Target, a large polyvalent protein-associated domain-containing protein (possibly a single domain of it): MREKHMEYIVYKRFRGAGIEGEFNLRYGTVVAEIEGFLFASDDRRICAATSENGWEHFRPNTQEGAERQKMLNDLYRWYTKNGCGEDFTDDKWPGQENGYWKNRLRTASTSRLKQIYAEKIGGKACISSQGKERLTDTQTV

Starting design, a 65-residue minibinder: PPKYRLSKKQKQRLESALENDPERVLDLLNEYEDQGLLEGHPEYVSDILSEAIMKIWKLKEEANQ

Predicted complex (target, then binder):
Amino acid sequence: MREKHMEYIVYKRFRGAGIEGEFNLRYGTVVAEIEGFLFASDDRRICAATSENGWEHFRPNTQEGAERQKMLNDLYRWYTKNGCGEDFTDDKWPGQENGYWKNRLRTASTSRLKQIYAEKIGGKACISSQGKERLTDTQTV
Amino acid sequence: PPKYRLSKKQKQRLESALENDPERVLDLLNEYEDQGLLEGHPEYVSDILSEAIMKIWKLKEEANQ
Repeated sequence: MREKHMEYIVYKRFRGAGIEGEFNLRYGTVVAEIEGFLFASDDRRICAATSENGWEHFRPNTQEGAERQKMLNDLYRWYTKNGCGEDFTDDKWPGQENGYWKNRLRTASTSRLKQIYAEKIGGKACISSQGKERLTDTQTV
Repeated sequence: PPKYRLSKKQKQRLESALENDPERVLDLLNEYEDQGLLEGHPEYVSDILSEAIMKIWKLKEEANQ
């Protein structure tokens, strides 16, 4: 749990509707997390930090958060490419019935994420940024 | 197929900025986003931004010494 207001930072430009109006938040913009919600510098409520928009566009502005987010991003990419299989059935995620699989990963302990990371991606700490990205390259002739 | 992706040179500029001036990474990402070049690279962009933020934190710690 965070002790007080946590800063989040934009990882992917957020252009569009938030909870309290329209936003155009550029990479590197710092926002405040208060009671699970993200607020712009003008105090408008953007979205829940745990929402799909939250984890898509923002992450904690800390070193530990950045390392965890790299691991999450690698897993999101892996599961999006390879499919979830039976990894996100309710019996494997007690207390999170009907949870969206990205939310289940996002709320997992760091220890559990490291275990899943080793099982699916293995070998390399923080998988090489080029390896999986090349599988999504659409620049072909 | 999407026609807007980062070139090899643009990736090299990002990686060089990451090593030499991590706040410059933010400027470059916003420049490339304005040109529509980042949609094909979501995890790459997130990874390099994460590294830049960690390095910016380290520089802030050093400045507070």

The site has two neighbouring parts. Target loops and strands present Tyr11 and Tyr27 beside the positively charged Arg13, Arg15 and Arg26. A helical stretch of the target presents Gln63, Ala66, Glu67, Lys70, Asn73 and Arg77, just after a loop bearing Asn61 and Thr62. The binder's second helix faces the first part, and its third helix spans both.

All structures and binding changes here are computational predictions, and none has been measured. Each mutant is compared with the baseline, the best design up to that point.

## Mutant 1: position 5

Judge the mutant with leucine in place of binder Arg5: does binding to the target drop?

Result: No, predicted binding holds steady. Neither side chain makes lasting contact with the target from this loop, which probably explains why losing the charge matters little. The baseline keeps Arg5.

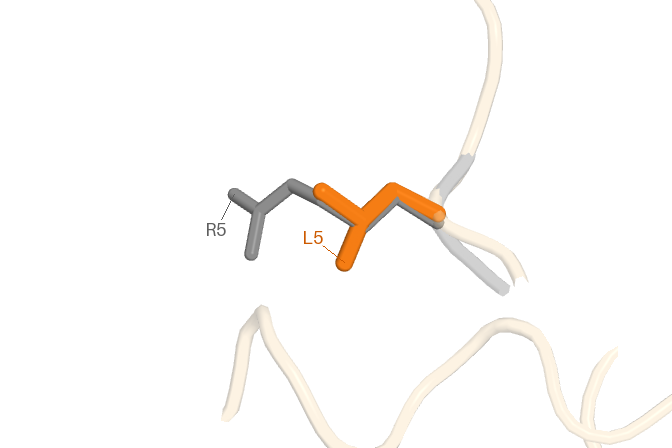
Leucine in place of binder Arg5, with the old side chain gray and the new one orange; target residues, blue in other close-ups, are too distant to appear. Dashes in these pictures mark polar contacts in a single prediction; the text counts only contacts that most of the models share.

## Mutant 2: position 49

With glutamate in place of Leu49, does the binder hold the target more or less avidly?

Result: Far less avidly, the prediction suggests. Leu49, in the third helix, rests against target Tyr11 and Tyr27, whereas the mutant cannot be placed reliably. Burying a charge against these aromatic rings is probably costly. Leu49 stays.

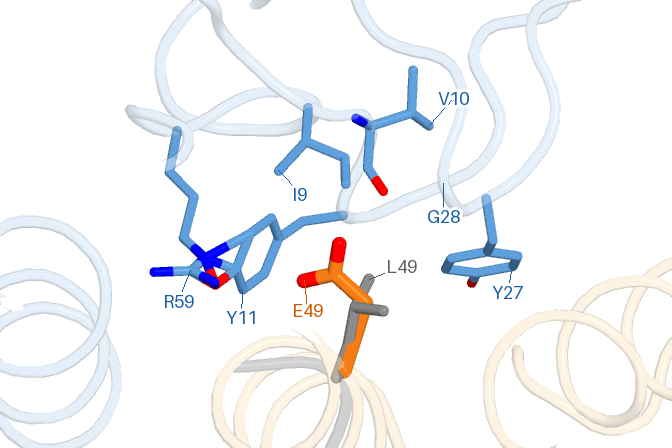
Glutamate in place of binder Leu49, overlaid on the baseline pose near target Tyr11 and Tyr27.

## Mutant 3: position 30

Does aspartate in place of binder Asn30 raise, lower or preserve binding?

Result: It lowers predicted binding. From the second helix, Asn30 lies against target Arg26 and Tyr27 and hydrogen-bonds to the Tyr27 backbone. The mutant's placement is uncertain, but aspartate has a similar shape without the amide's hydrogen-bond donor, so that donor may matter. Asn30 stays.

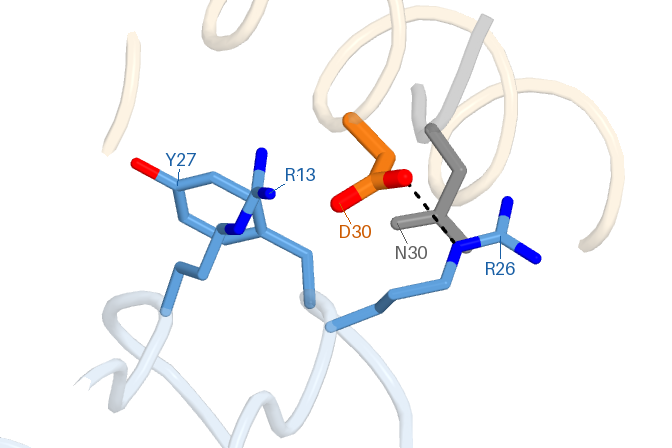
Aspartate in place of binder Asn30, with target Arg13, Arg26 and Tyr27.

## Mutant 4: position 51

Would arginine in place of Glu51 be a step backward for this binder?

Result: No, the prediction is more like standing still. Glu51, in the third helix, forms a salt bridge with target Lys70, which arginine only grazes. Since charge reversal is tolerated, the bridge seems to contribute little. The baseline is unchanged.

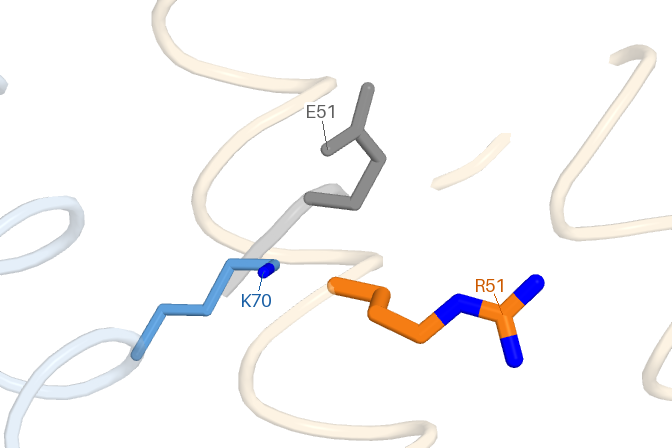
Arginine in place of binder Glu51, beside target Lys70.

## Mutant 5: position 54

Should serine in place of binder Met54 be avoided?

Result: Not necessarily; it is predicted to be neutral. Met54, in the third helix, lies across target Gln63, Ala66, Glu67 and Lys70, while serine only brushes the last three. The long, flexible methionine apparently gains little from its contacts. Met54 stays in the baseline.

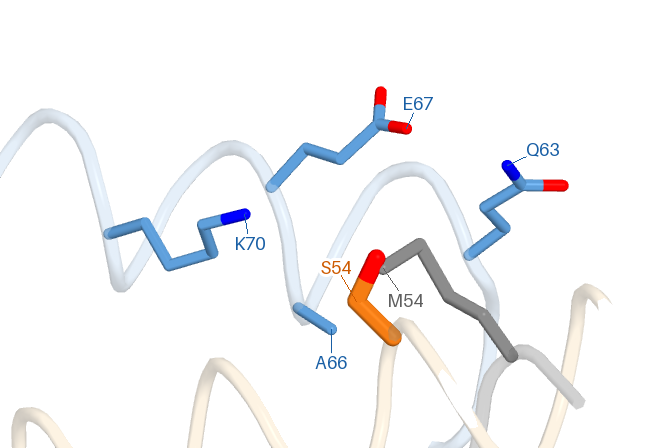
Serine in place of binder Met54, with target Gln63, Ala66, Glu67 and Lys70.

## Mutant 6: position 49

Is binding diminished with tyrosine in place of binder Leu49?

Result: No, modelled binding is undiminished. Tyrosine preserves the packing against target Tyr11 and Tyr27 and adds a hydrogen bond to the backbone of target Val10. Meanwhile, binder Ile53 loses contact with target Tyr11, and binder Trp57 loses a hydrogen bond to target Asn61. Gains and losses may cancel. Leu49 stays.

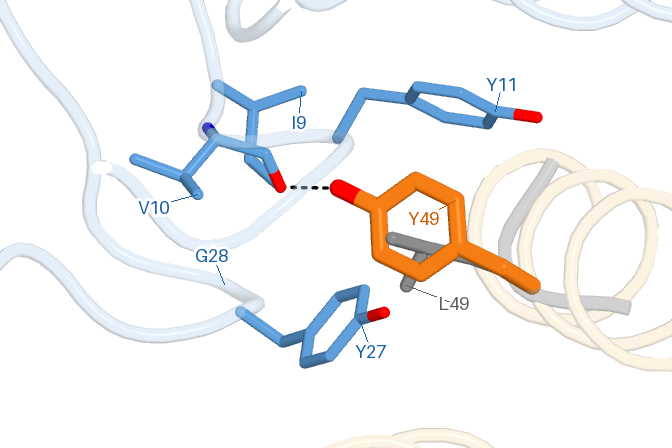
Tyrosine in place of binder Leu49, near target Val10, Tyr11 and Tyr27.

## Mutant 7: position 33

Judge the mutant with arginine in place of binder Glu33: does binding drop?

Result: Yes, predicted binding drops sharply. Glu33, in the second helix, contacts target Arg13 and Tyr27 and forms a salt bridge with target Arg15. The mutant finds no dependable fit, plausibly because these arginines repel another positive charge. The mutation is dropped.

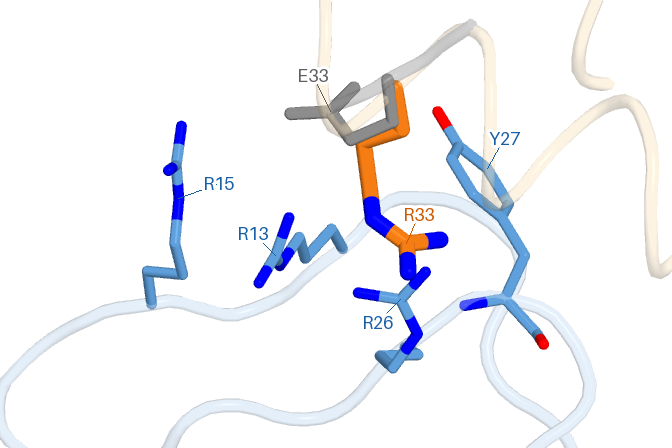
Arginine in place of binder Glu33, overlaid on the baseline pose near target Arg13, Arg15, Arg26 and Tyr27.

## Mutant 8: position 50

With glutamine in place of Ser50, does the binder hold the target more or less avidly?

Result: Less avidly, by prediction. Ser50 sits where the third helix meets target Ala66 and Lys70. The mutant has no trustworthy bound arrangement, so crowding by the longer side chain is only a possible explanation. Ser50 stays.

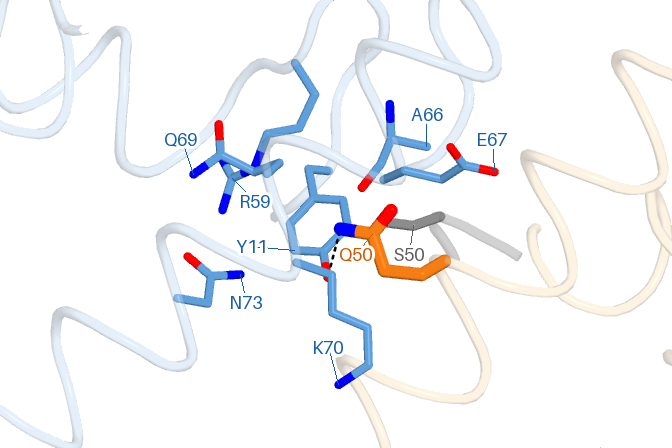
Glutamine in place of binder Ser50, near target Ala66, Gln69, Lys70 and Asn73.

## Mutant 9: position 46

Does asparagine in place of binder Ser46 raise, lower or preserve binding?

Result: It preserves computed binding. Ser46, in the third helix, hydrogen-bonds to target Asn73, and asparagine reaches the same partner through its own backbone. One small, neutral polar residue seems to serve as well as the other. The baseline is unchanged.

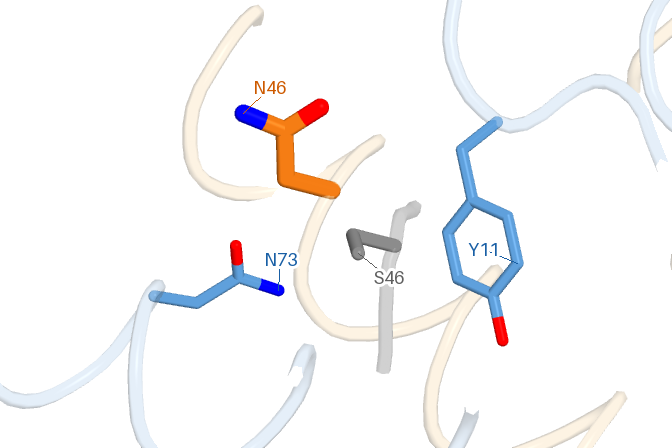
Asparagine in place of binder Ser46, with target Tyr11 and Asn73.

## Mutant 10: position 33

Would tryptophan in place of Glu33 be a step backward for this binder?

Result: No, it is a large predicted step forward. The salt bridge to target Arg15 goes, but tryptophan lies against target Arg13, Arg15 and Tyr27, and binder Asn30 gains a hydrogen bond to target Arg13. A broad, electron-rich ring suits both arginine and tyrosine neighbours, which may outweigh the lost charge pair. Trp33 joins the baseline.

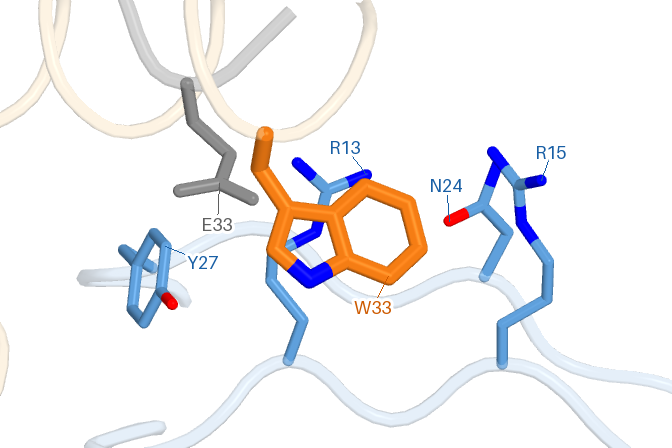
Tryptophan in place of binder Glu33, with target Arg13, Arg15, Asn24 and Tyr27.

## Mutant 11: position 30

Should glutamate in place of binder Asn30 be avoided?

Result: Yes, expected binding falls steeply. Asn30 now hydrogen-bonds to both target Arg13 and the backbone of target Tyr27, whereas the mutant cannot be positioned with confidence. Glutamate is longer and lacks the amide donor, and the nearby positive charges apparently do not compensate. Asn30 stays.

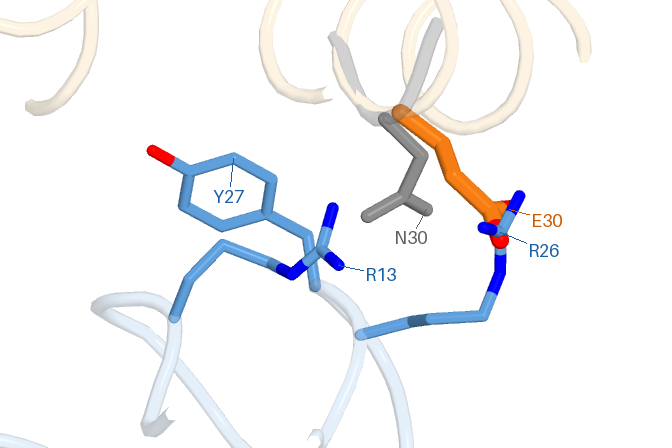
Glutamate in place of binder Asn30, overlaid on the baseline pose near target Arg13, Arg26 and Tyr27.

## Mutant 12: position 30

Now that the binder carries Trp33, is binding diminished with aspartate in place of its Asn30?

Result: Yes, predicted binding is greatly diminished. The asparagine's contacts with target Arg13, Arg26 and Tyr27 give way to an uncertain complex. Since the shorter acid also fares badly, the likelier problem is the charge or the missing donor rather than length. Asn30 stays.

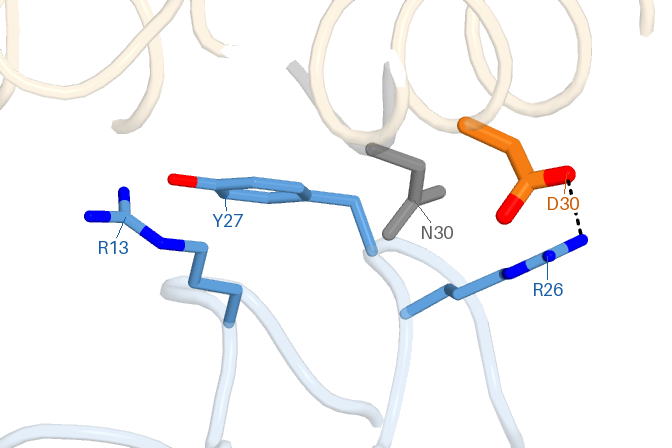
Aspartate in place of binder Asn30, beside target Arg13, Arg26 and Tyr27.

## Mutant 13: position 46

Judge the mutant with glutamate in place of binder Ser46: does binding drop?

Result: No, predicted binding climbs. In both the current baseline and the mutant, this residue's backbone hydrogen-bonds to target Asn73, so the contacts do not explain the gain. Longer-range attraction to target Lys70 and Arg77 is one possibility. Glu46 is carried forward.

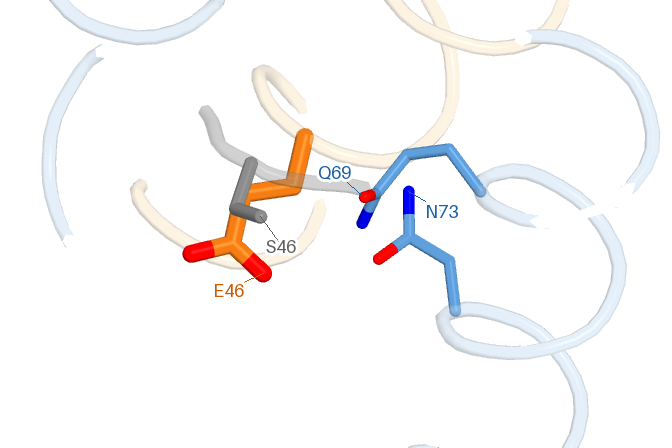
Glutamate in place of binder Ser46, with target Gln69 and Asn73.

## Mutant 14: position 54

With valine in place of Met54, does the binder hold the target more or less avidly?

Result: More avidly, the prediction suggests. In this baseline, Met54 contacts target Glu67 and Lys70. Valine meets target Ala66 as well, and the binder shifts on the target. A compact hydrophobic group may fit more snugly than methionine while supplying packing that serine lacks. Val54 joins the baseline.

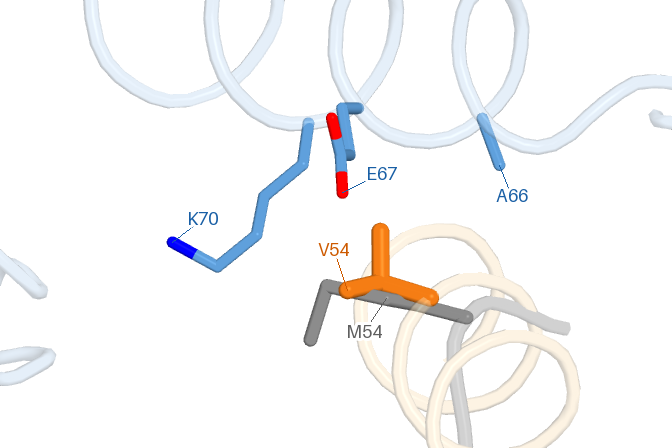
Valine in place of binder Met54, with target Ala66, Glu67 and Lys70.

## Mutant 15: position 33

Does restoring glutamate in place of binder Trp33 raise, lower or preserve binding?

Result: It greatly lowers modelled binding. Glutamate still touches target Arg13 and Tyr27 and recovers the salt bridge to target Arg15, but binder Asn30 loses its hydrogen bond to target Arg13. This mirrors mutant 10 and suggests that the ring remains important alongside the later mutations. Trp33 stays.

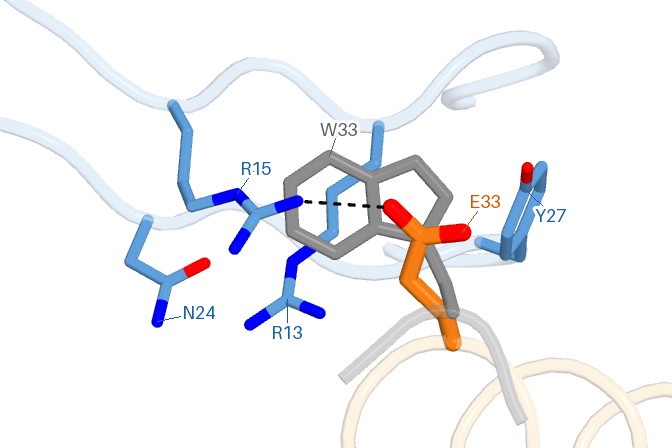
Glutamate in place of binder Trp33, with target Arg13, Arg15, Asn24 and Tyr27.

## Mutant 16: position 57

Would histidine in place of Trp57 be a step backward for this binder?

Result: Yes, predicted binding worsens greatly. Trp57, late in the third helix, covers target Asn61, Thr62 and Gln63 and hydrogen-bonds to the Thr62 backbone. Histidine touches the same residues but bonds to the side chain and backbone of Asn61. Binder Ile53 gains contact with target Ala66, while binder Glu61 loses its hydrogen bond to target Gln63. These exchanges do not readily explain so large a loss, though the smaller ring may bury less surface. Trp57 stays.

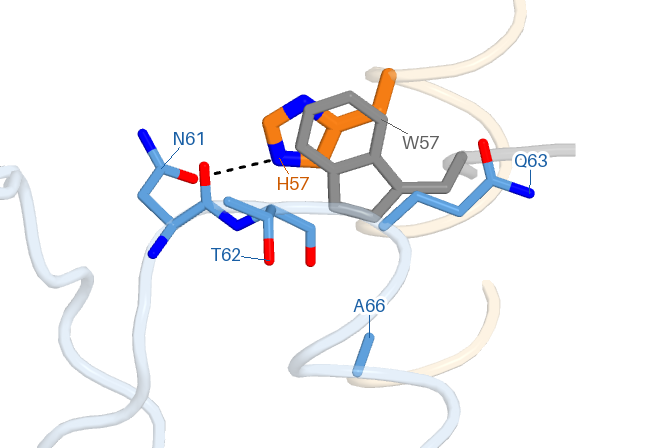
Histidine in place of binder Trp57, with target Asn61, Thr62, Gln63 and Ala66.

## Mutant 17: position 29

Should tryptophan in place of binder Leu29 be avoided?

Result: Yes, computed binding drops sharply. Leu29, in the second helix, nestles against target Tyr27, while the mutant yields no convincing complex. Binder Leu38, Val45 and Leu49 also surround that tyrosine, probably leaving too little room for a bulky ring. Leu29 stays.

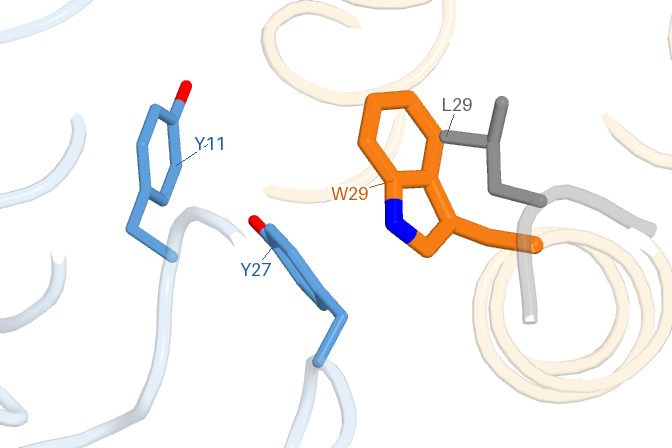
Tryptophan in place of binder Leu29, with target Tyr11 and Tyr27.

## Mutant 18: position 51

Is binding diminished with serine in place of binder Glu51?

Result: No, it is predicted to be undiminished. Glu51 now leans on target Lys70, which serine scarcely reaches. As with arginine at this position, loosening the contact seems to cost little. Glu51 stays.

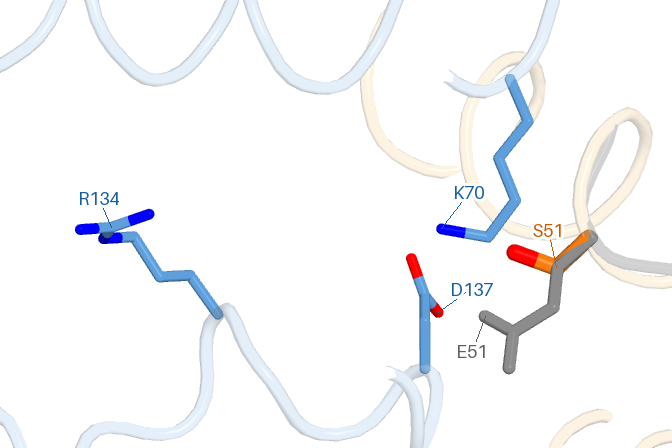
Serine in place of binder Glu51, with target Lys70, Arg134 and Asp137.

## Mutant 19: position 46

Judge the mutant with tyrosine in place of binder Glu46: does binding drop?

Result: Yes, predicted binding drops. Tyrosine settles against target Tyr11 and Gln69 and hydrogen-bonds to target Arg59, but the backbone bond to target Asn73 disappears. Losing that bond or the negative charge may cost more than the new contacts repay. Glu46 stays.

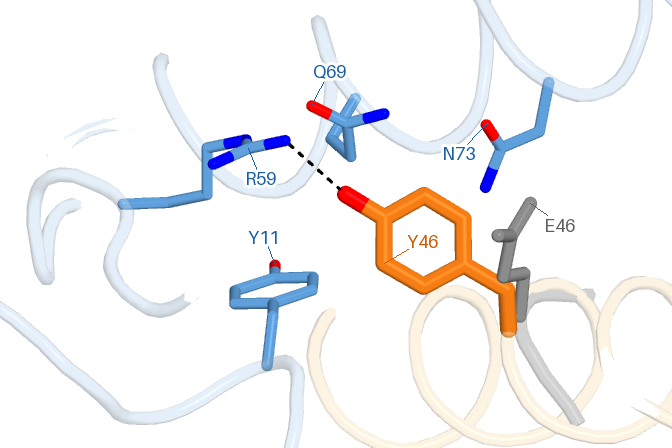
Tyrosine in place of binder Glu46, with target Tyr11, Arg59, Gln69 and Asn73.

## What the target wants

The best design carries tryptophan in place of Glu33, glutamate in place of Ser46 and valine in place of Met54. It is predicted to bind far better than the starting design, with a confidently modelled interface.

Final sequence: PPKYRLSKKQKQRLESALENDPERVLDLLNEYWDQGLLEGHPEYVEDILSEAIVKIWKLKEEANQ

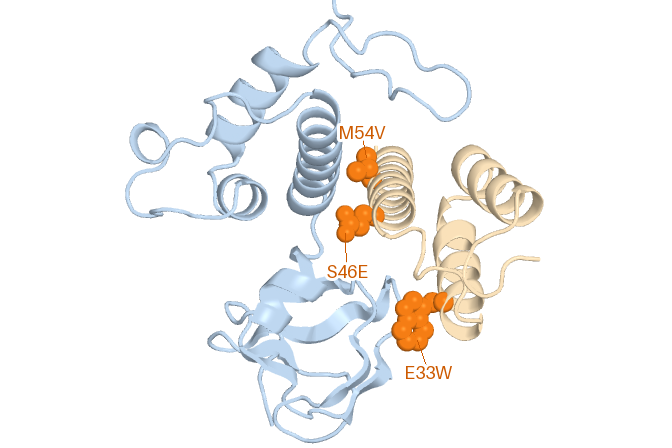
The whole final complex, with the target pale blue, the binder pale orange, and binder Trp33, Glu46 and Val54 as orange spheres.

The predictions favor a binder that surrounds target Tyr27 with hydrophobic side chains of fitting size. Leucine suits binder position 29, where tryptophan is best avoided, and position 49 accepts leucine or tyrosine but not glutamate. Facing the target's arginines, they favor tryptophan at binder position 33 and the neutral amide of asparagine at 30. Simple charge matching is a poor guide here: both acids are disfavored at 30, and at 33 glutamate trails tryptophan, although arginine is worse still.

Along the binder's third helix, the predictions favor glutamate over serine or tyrosine at 46, small serine over glutamine at 50, and compact, hydrophobic valine at 54. At 57 they strongly prefer tryptophan's large ring to histidine for covering target Asn61, Thr62 and Gln63. Binder positions 5 and 51 tolerate the mutations tried, while the largest predicted losses come from disturbing Leu29, Asn30, Trp33, Leu49 and Trp57, which appear to carry the interface.